Fitting a Minibinder to a GNAT Family Acetyltransferase

How can a small protein grip a surface that mixes greasy side chains, charges and exposed backbone? That is the problem posed by this site, a helix and neighbouring loops on a GNAT family N-acetyltransferase from Paeniclostridium sordellii. Every structure and binding change here comes from a computer model, and none is measured.

Target sequence: MIGDAFGFTEFIKDKKLLDIVLSGYLQDCILDSSFSKVAQMDDKVISFILGNAKKDKNRISNYDNPLNFNNNEIDLMISNEENTSQGCIQLFVVSRESIGLGVGKNLIKHLFDYMKSMDVKSLYLFTHPRCNYGFYDSQNFNRIDEKEVYFDSIGASLNIFLYRYNF

Starting binder, 79 residues: SLYRIIPYKMRRLPGKRIITFILLADDPDDDIEEIYDLDDVLEKAYEYLGDEADNIGDIETDIEIDGYIAEVTFFIKLN

Predicted complex (target, then binder):
């Protein structure tokens, strides 16, 4: 997986622990999302996208997950960005099997159609240097912030990029 | 230390906190059940509660063991 799994793999060497952390993070992303779309090939999910539109999601997240467990810096960045953005990408995963097939662009298109239908004027996402952040640059997202953030669950700091897309 | 205490999840409900840690033995051949110290894990929970730790009324603990890994969940009632 290209997204968050790339960063986890470098800090979590134990396979059981990695599976637990990725599963917990995915579960929280699903709970916080109002939109999901998967791409399948040969009955296997090869890519998916999770997003949230504020207007469509009427529940208050009360979970800290392994990557933002008690993390005031991430919370502040989100609170500040939500003054501008009405939507976000929670998780976007494109498998190695999907590279070159246009699956990523197709998933983004579906999410964009959904966001427009929910009157979203801009959306944000977090990524980091080990992800394919160049995809977002190629799709007219703007990198609006970078910050080194310490994650207790990992015991390390990661450089976090904040991207925004304006419709 | 023979194991790591990894913060995993916290759920915040009115008057309650649910905090889960993953315990990971440094050696995967070790049985985590025989090496962990629950008091050390609970002290970690107090650190994350901050000032709220002064208001703890009751704590229930659930522990699930799987060889060298454990999940420890504290169900904390606040006064």
């Amino acid at each position: 997986m290209i997204g968050d799994a790339f960063g986890f793999t470098e800090f979590i060497k134990d396979k059981k622990l990695l599976d637990i952390v990725l599963s917990g993070y995915l579960q929280d992303c699903i709970l916080d999302s109002s939109f999901s779309k998967v791409a399948q090939m040969d009955d296997k999910v090869i890519s998916f996208i999770l997003g949230n539109a504020k207007k469509d999601k009427n529940r208050i997240s009360n979970y800290d997950n392994p990557l933002n467990f008690n993390n005031n810096e991430i919370d502040l960045m989100i609170s500040n960005e939500e003054n501008t953005s009405q939507g976000c990408i929670q998780l976007f995963v494109v498998s190695r099997e999907s590279i070159g097939l246009g699956v990523g662009k197709n998933l983004i298109k579906h999410l964009f159609d959904y966001m427009k239908s929910m009157d979203v004027k801009s959306l944000y996402l977090f990524t980091h240097p080990r992800c394919n952040y160049g995809f977002y640059d190629s799709q007219n997202f703007n990198r609006i912030d970078e910050k080194e953030v310490y994650f207790d669950s990992i015991g390390a700091s990661l450089n976090i990029f904040l991207y925004r897309y304006n419709f | 230390s023979l194991y790591r205490i990894i913060p995993y999840k916290m759920r915040r409900l009115p008057g309650k906190r649910i905090i889960t840690f993953i315990l990971l033995a440094d050696d995967p051949d070790d049985d985590i059940e025989e090496i962990y110290d629950l008091d050390d894990v609970l002290e970690k929970a107090y650190e994350y509660l901050g000032d709220e730790a002064d208001n703890i009324g009751d704590i229930e603990t659930d522990i699930e063991i799987d060889g060298y890994i454990a999940e420890v969940t504290f169900f904390i009632k606040l006064n």

Mutations always refer to the binder, and each variant is compared with the baseline, the best design so far.

Would L24I, in the second strand, make a stronger or weaker candidate? Prediction: stronger, and it becomes the baseline. Leucine touches target D14; isoleucine also reaches target L17. Branching nearer the backbone suits a strand and probably improves this hydrophobic fit.

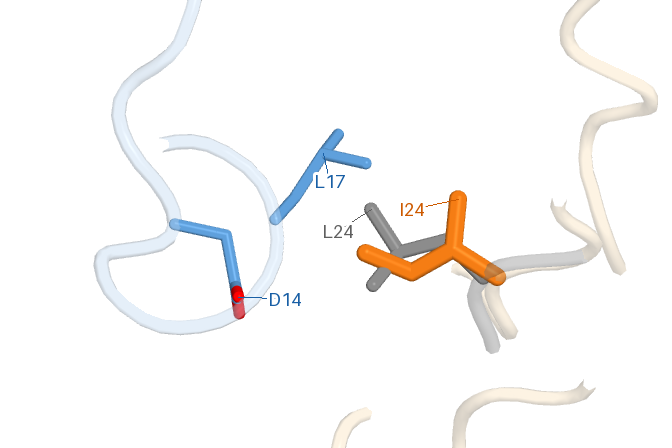
L24I beside target D14 and L17, with the old side chain gray, the new one orange and target residues blue. Here and below, any dashes link polar atoms that lie close in one sampled model; the text counts only contacts that most of the models share.

Do P7E and Y8Q, in the first strand, compromise binding? Prediction: yes, severely. Proline nestles against target F69, D152 and S153, while tyrosine lies against target I20, G24 and P66. Glutamate only grazes target V21, glutamine finds no lasting partner, and the binder shifts. Flexible polar chains seem poor substitutes for these rings.

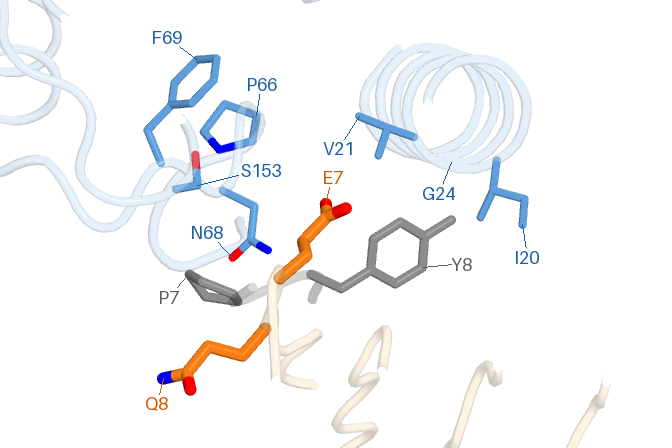
P7E and Y8Q near target I20, G24, P66, F69 and S153.

Do first-strand R12A and second-strand I24S undermine the baseline? Prediction: yes, badly. Arginine's salt bridge to target D64 and its backbone hydrogen bonds to target N62 give way to an alanine contact with target L67. Serine keeps target L17 but loses D14. Either truncation could be responsible.

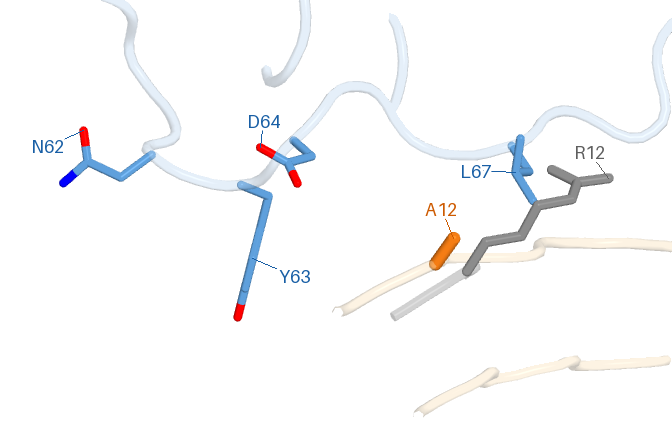
R12A with target N62, Y63, D64 and L67.

Is a variant with first-strand R12N, loop Y68H and fourth-strand I69W worse at binding? Prediction: yes, far worse. The model cannot place it reliably, so its contacts are unknown. The original residues engage target N62 and D64, D14 and K16, and K16 and I20, respectively, and no one mutation can be blamed.

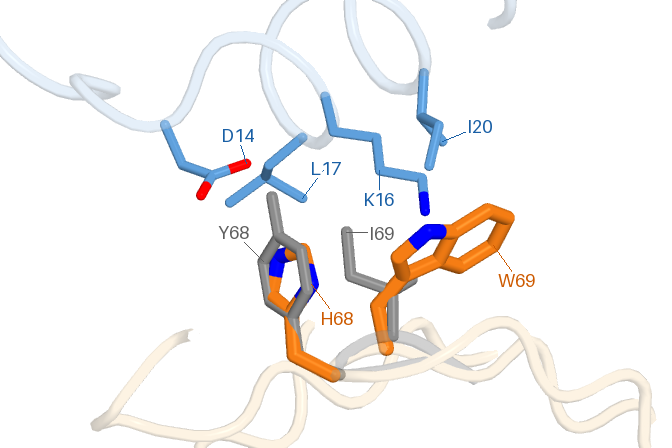
Y68H and I69W, overlaid on the baseline pose, near target D14, K16, L17 and I20.

Would I6M, Y8F and M10E, all in the first strand, tighten or loosen the grip? Prediction: loosen it greatly. Again no dependable arrangement emerges. Binder I6 normally meets target L17 and S153, and binder M10 rests against target F69. A charge beside that ring may be costly, but this variant cannot isolate it.

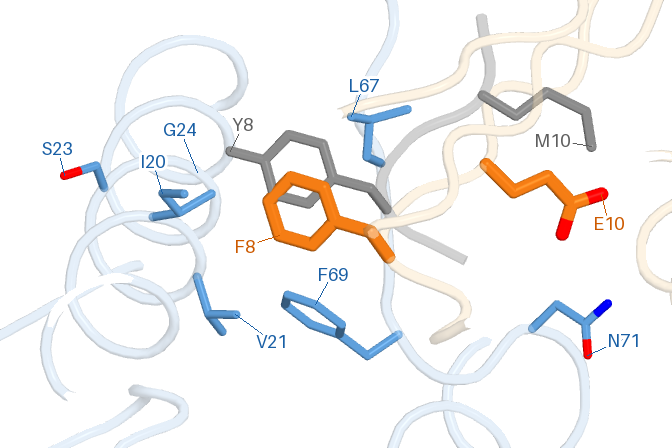
Y8F and M10E near target I20, G24, L67 and F69.

Would first-strand R11E with loop Y68A make a stronger or weaker candidate? Prediction: much weaker. Glutamate keeps arginine's contact with target Y63 and adds a hydrogen bond to target S61. Alanine, however, gives up tyrosine's hold on target D14 and K16, a plausible cause, though the charge reversal may also matter.

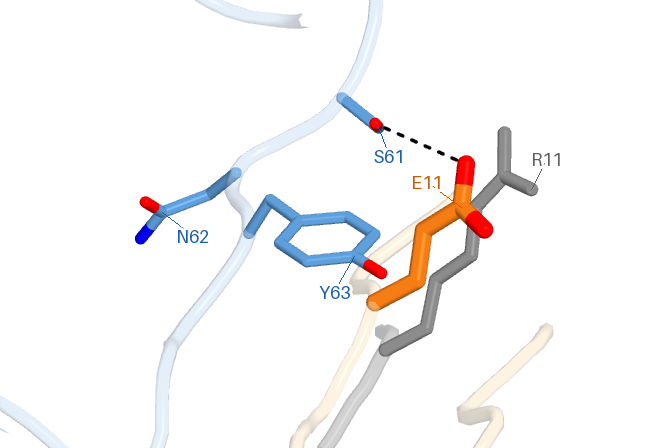
R11E with target S61, N62 and Y63.

Do first-strand K9Y and first-helix Y48V compromise binding? Prediction: yes, heavily. Lysine's bonds to target Q27 and D28 vanish, and the new tyrosine only brushes target Y63, D64 and F69. Valine, short and without a hydroxyl, loses the contacts with target F69 and N70 and the hydrogen bond to target D152.

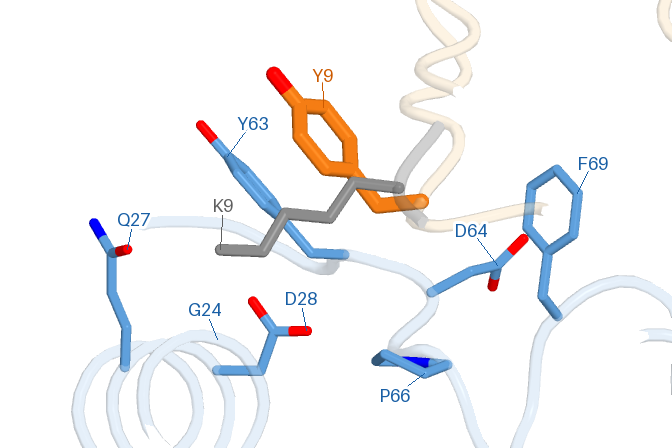
K9Y among target Q27, D28, Y63, D64 and F69.

Do first-strand R11L and second-strand I24F undermine the baseline? Prediction: no, they roughly keep pace, and the baseline stays. Leucine keeps target Y63 and adds N62, while phenylalanine, like isoleucine, covers target D14 and L17. Both positions appear to accept other hydrophobic shapes, even as binder K9 loses its salt bridge.

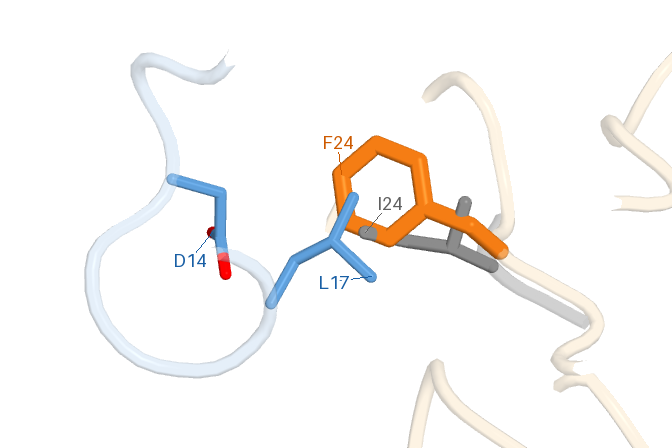
I24F beside target D14 and L17.

Is the first-strand I6L variant worse at binding? Prediction: yes, far worse. Isoleucine touches target L17 and S153, whereas leucine keeps only L17. The two are isomers, so branching and shape probably matter here more than greasiness alone.

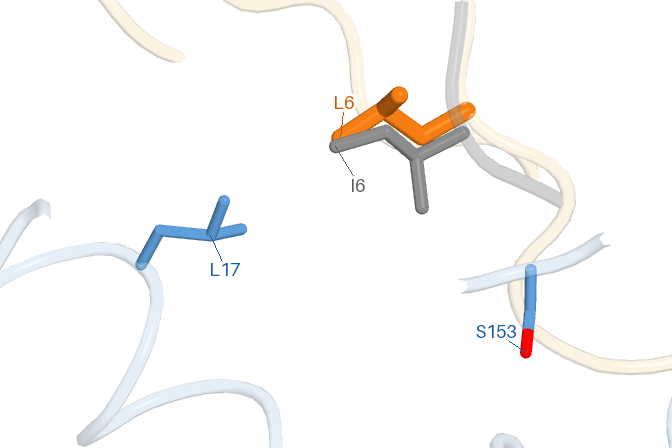
I6L with target L17 and S153.

Would Y8F alone tighten or loosen the grip? Prediction: loosen it. The first-strand ring stays against target I20 and P66 and trades G24 for V21, but without a hydroxyl it cannot hydrogen bond to the backbone of target I20 and G24. On this baseline, those bonds appear useful.

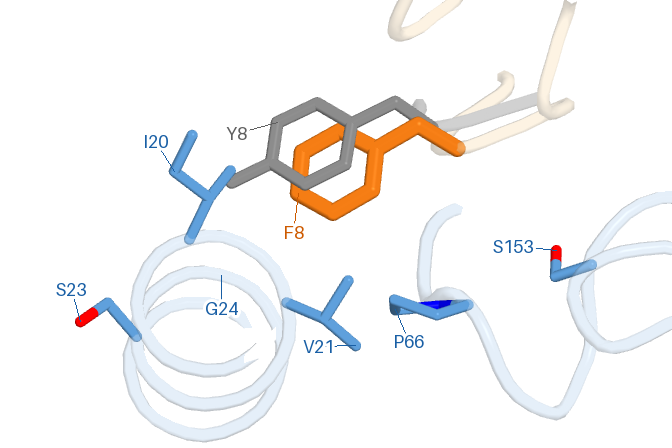
Y8F near target I20, V21, G24 and P66.

Would first-strand K9S and R11T make a stronger or weaker candidate? Prediction: stronger, and both enter the baseline. Serine abandons lysine's partners, target G24, Q27 and D28, for target Y63, which threonine touches only lightly compared with arginine. The contacts do not explain the gain; perhaps shorter chains let the strand settle more easily.

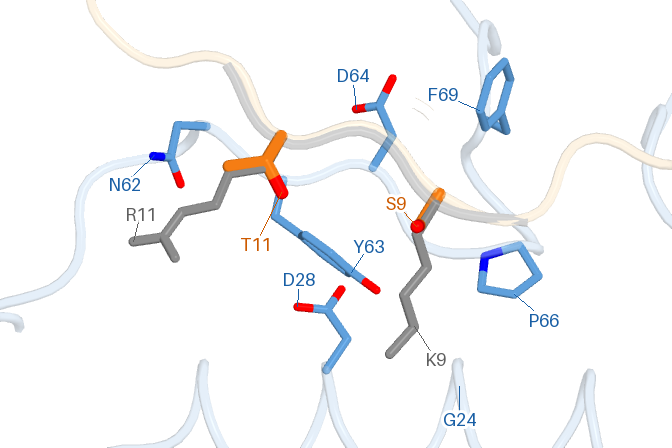
K9S and R11T near target D28, N62, Y63 and D64.

Does Y68N, in the binder's loop, compromise binding? Prediction: yes, sharply. Asparagine hydrogen bonds to both target D14 and K16, where tyrosine bonds only to D14 but lies against both. An extra polar link apparently cannot replace the ring's broad surface.

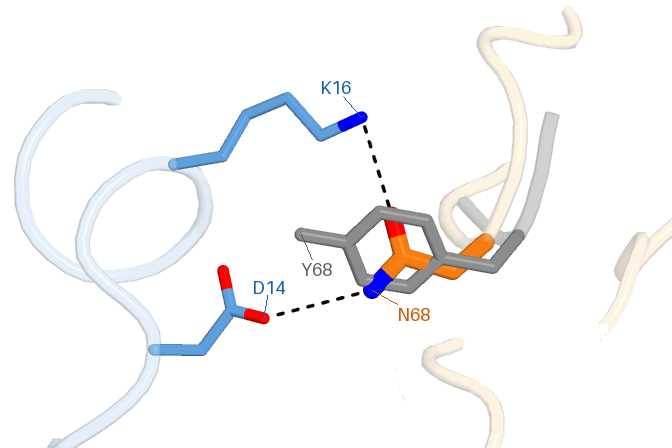
Y68N with target D14 and K16.

Do first-strand Y8F, second-strand K16G and second-helix E52K undermine the baseline? Prediction: no, they build on it, and all three are kept. Phenylalanine loses the hydrogen bond to target I20's backbone, stays against target I20 and P66, and adds G24. Binder positions 16 and 52 make no lasting target contact before or after. Since Y8F alone hurts the earlier baseline, the gain may come from its companions or from the changed neighbours at 9 and 11.

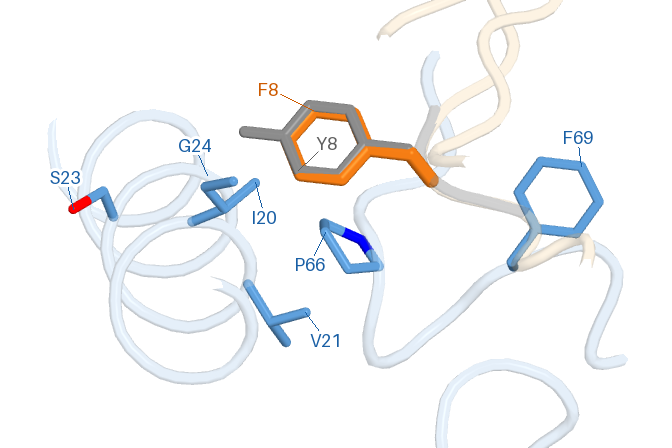
Y8F among target I20, G24, P66 and F69.

Is the first-strand P7F variant worse at binding? Prediction: yes, much worse, with no trustworthy placement on the target. Proline fits against target F69, D152 and S153. Phenylalanine may be too large there, and it also removes proline's restraint on the backbone.

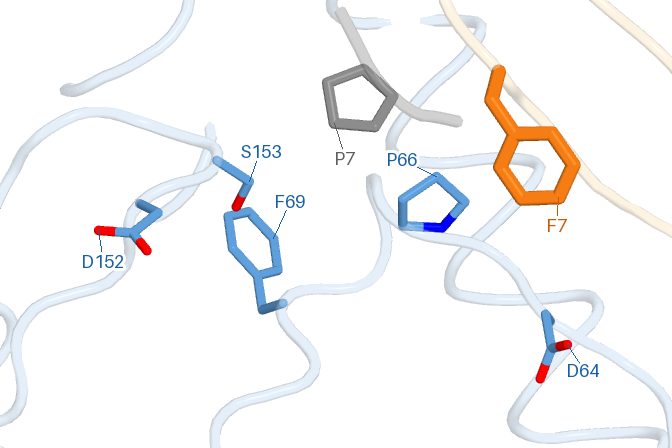
P7F near target F69, D152 and S153.

Would first-strand S9Y tighten or loosen the grip? Prediction: loosen it considerably. Tyrosine keeps serine's contact with target Y63 and adds N65 and P66, yet binder F8 loses target G24 and binder I22 loses target I20. The bulky ring may pry its neighbours away from the helix.

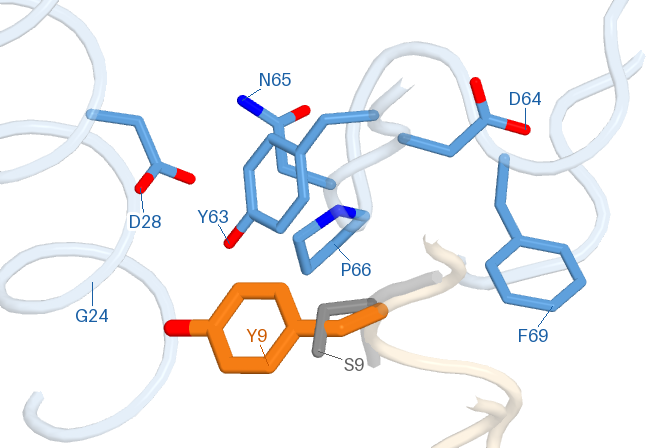
S9Y near target Y63, N65 and P66.

Would first-strand R12W make a stronger or weaker candidate? Prediction: weaker. The backbone hydrogen bonds to target N62 survive, and tryptophan spreads over target N62, Y63 and D64. It cannot form arginine's salt bridge to D64, which probably accounts for the decline.

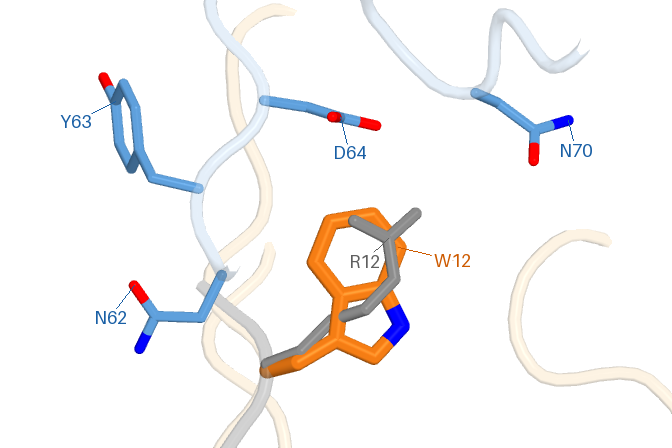
R12W with target N62, Y63 and D64.

The best design carries Y8F, K9S, R11T, K16G, L24I and E52K. It is predicted to bind far better than the start, with a confidently modelled interface.

Final sequence: SLYRIIPFSMTRLPGGRIITFILIADDPDDDIEEIYDLDDVLEKAYEYLGDKADNIGDIETDIEIDGYIAEVTFFIKLN

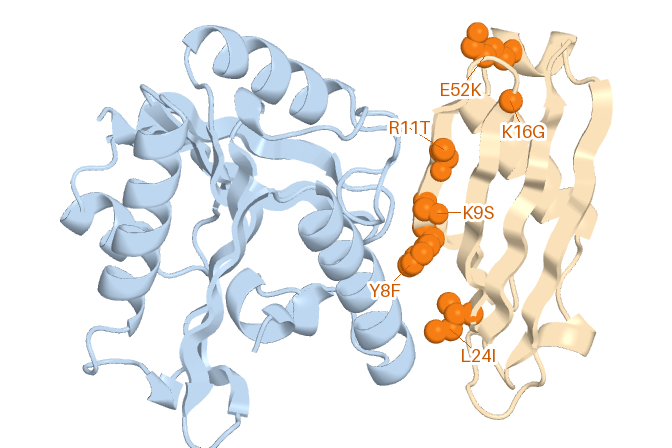
The final complex, target pale blue and binder pale orange, with side chains that differ from the start as orange spheres.

What, then, does this target want? The predictions favor a first strand with isoleucine at 6 against target L17 and S153, proline at 7 against target F69, and an aromatic ring at 8 against target I20 and P66, its hydroxyl's value depending on context. Binder M10 and R12 bond through their backbones to target D64 and N62, and arginine adds a salt bridge to D64. Short polar residues at 9 and 11 are favored as a pair.

Around that strand, the predictions favor a hydrophobic residue at binder 24 beside target L17, and tyrosine at binder 68 across target D14 and K16. Binder I22 and I69 cover target I20, and binder Y48 meets target F69 and D152, though none of these is tested alone. The changes to avoid are leucine at 6, bulky rings at 7 or 9, losing the charge at 12, and shrinking the tyrosine at 68.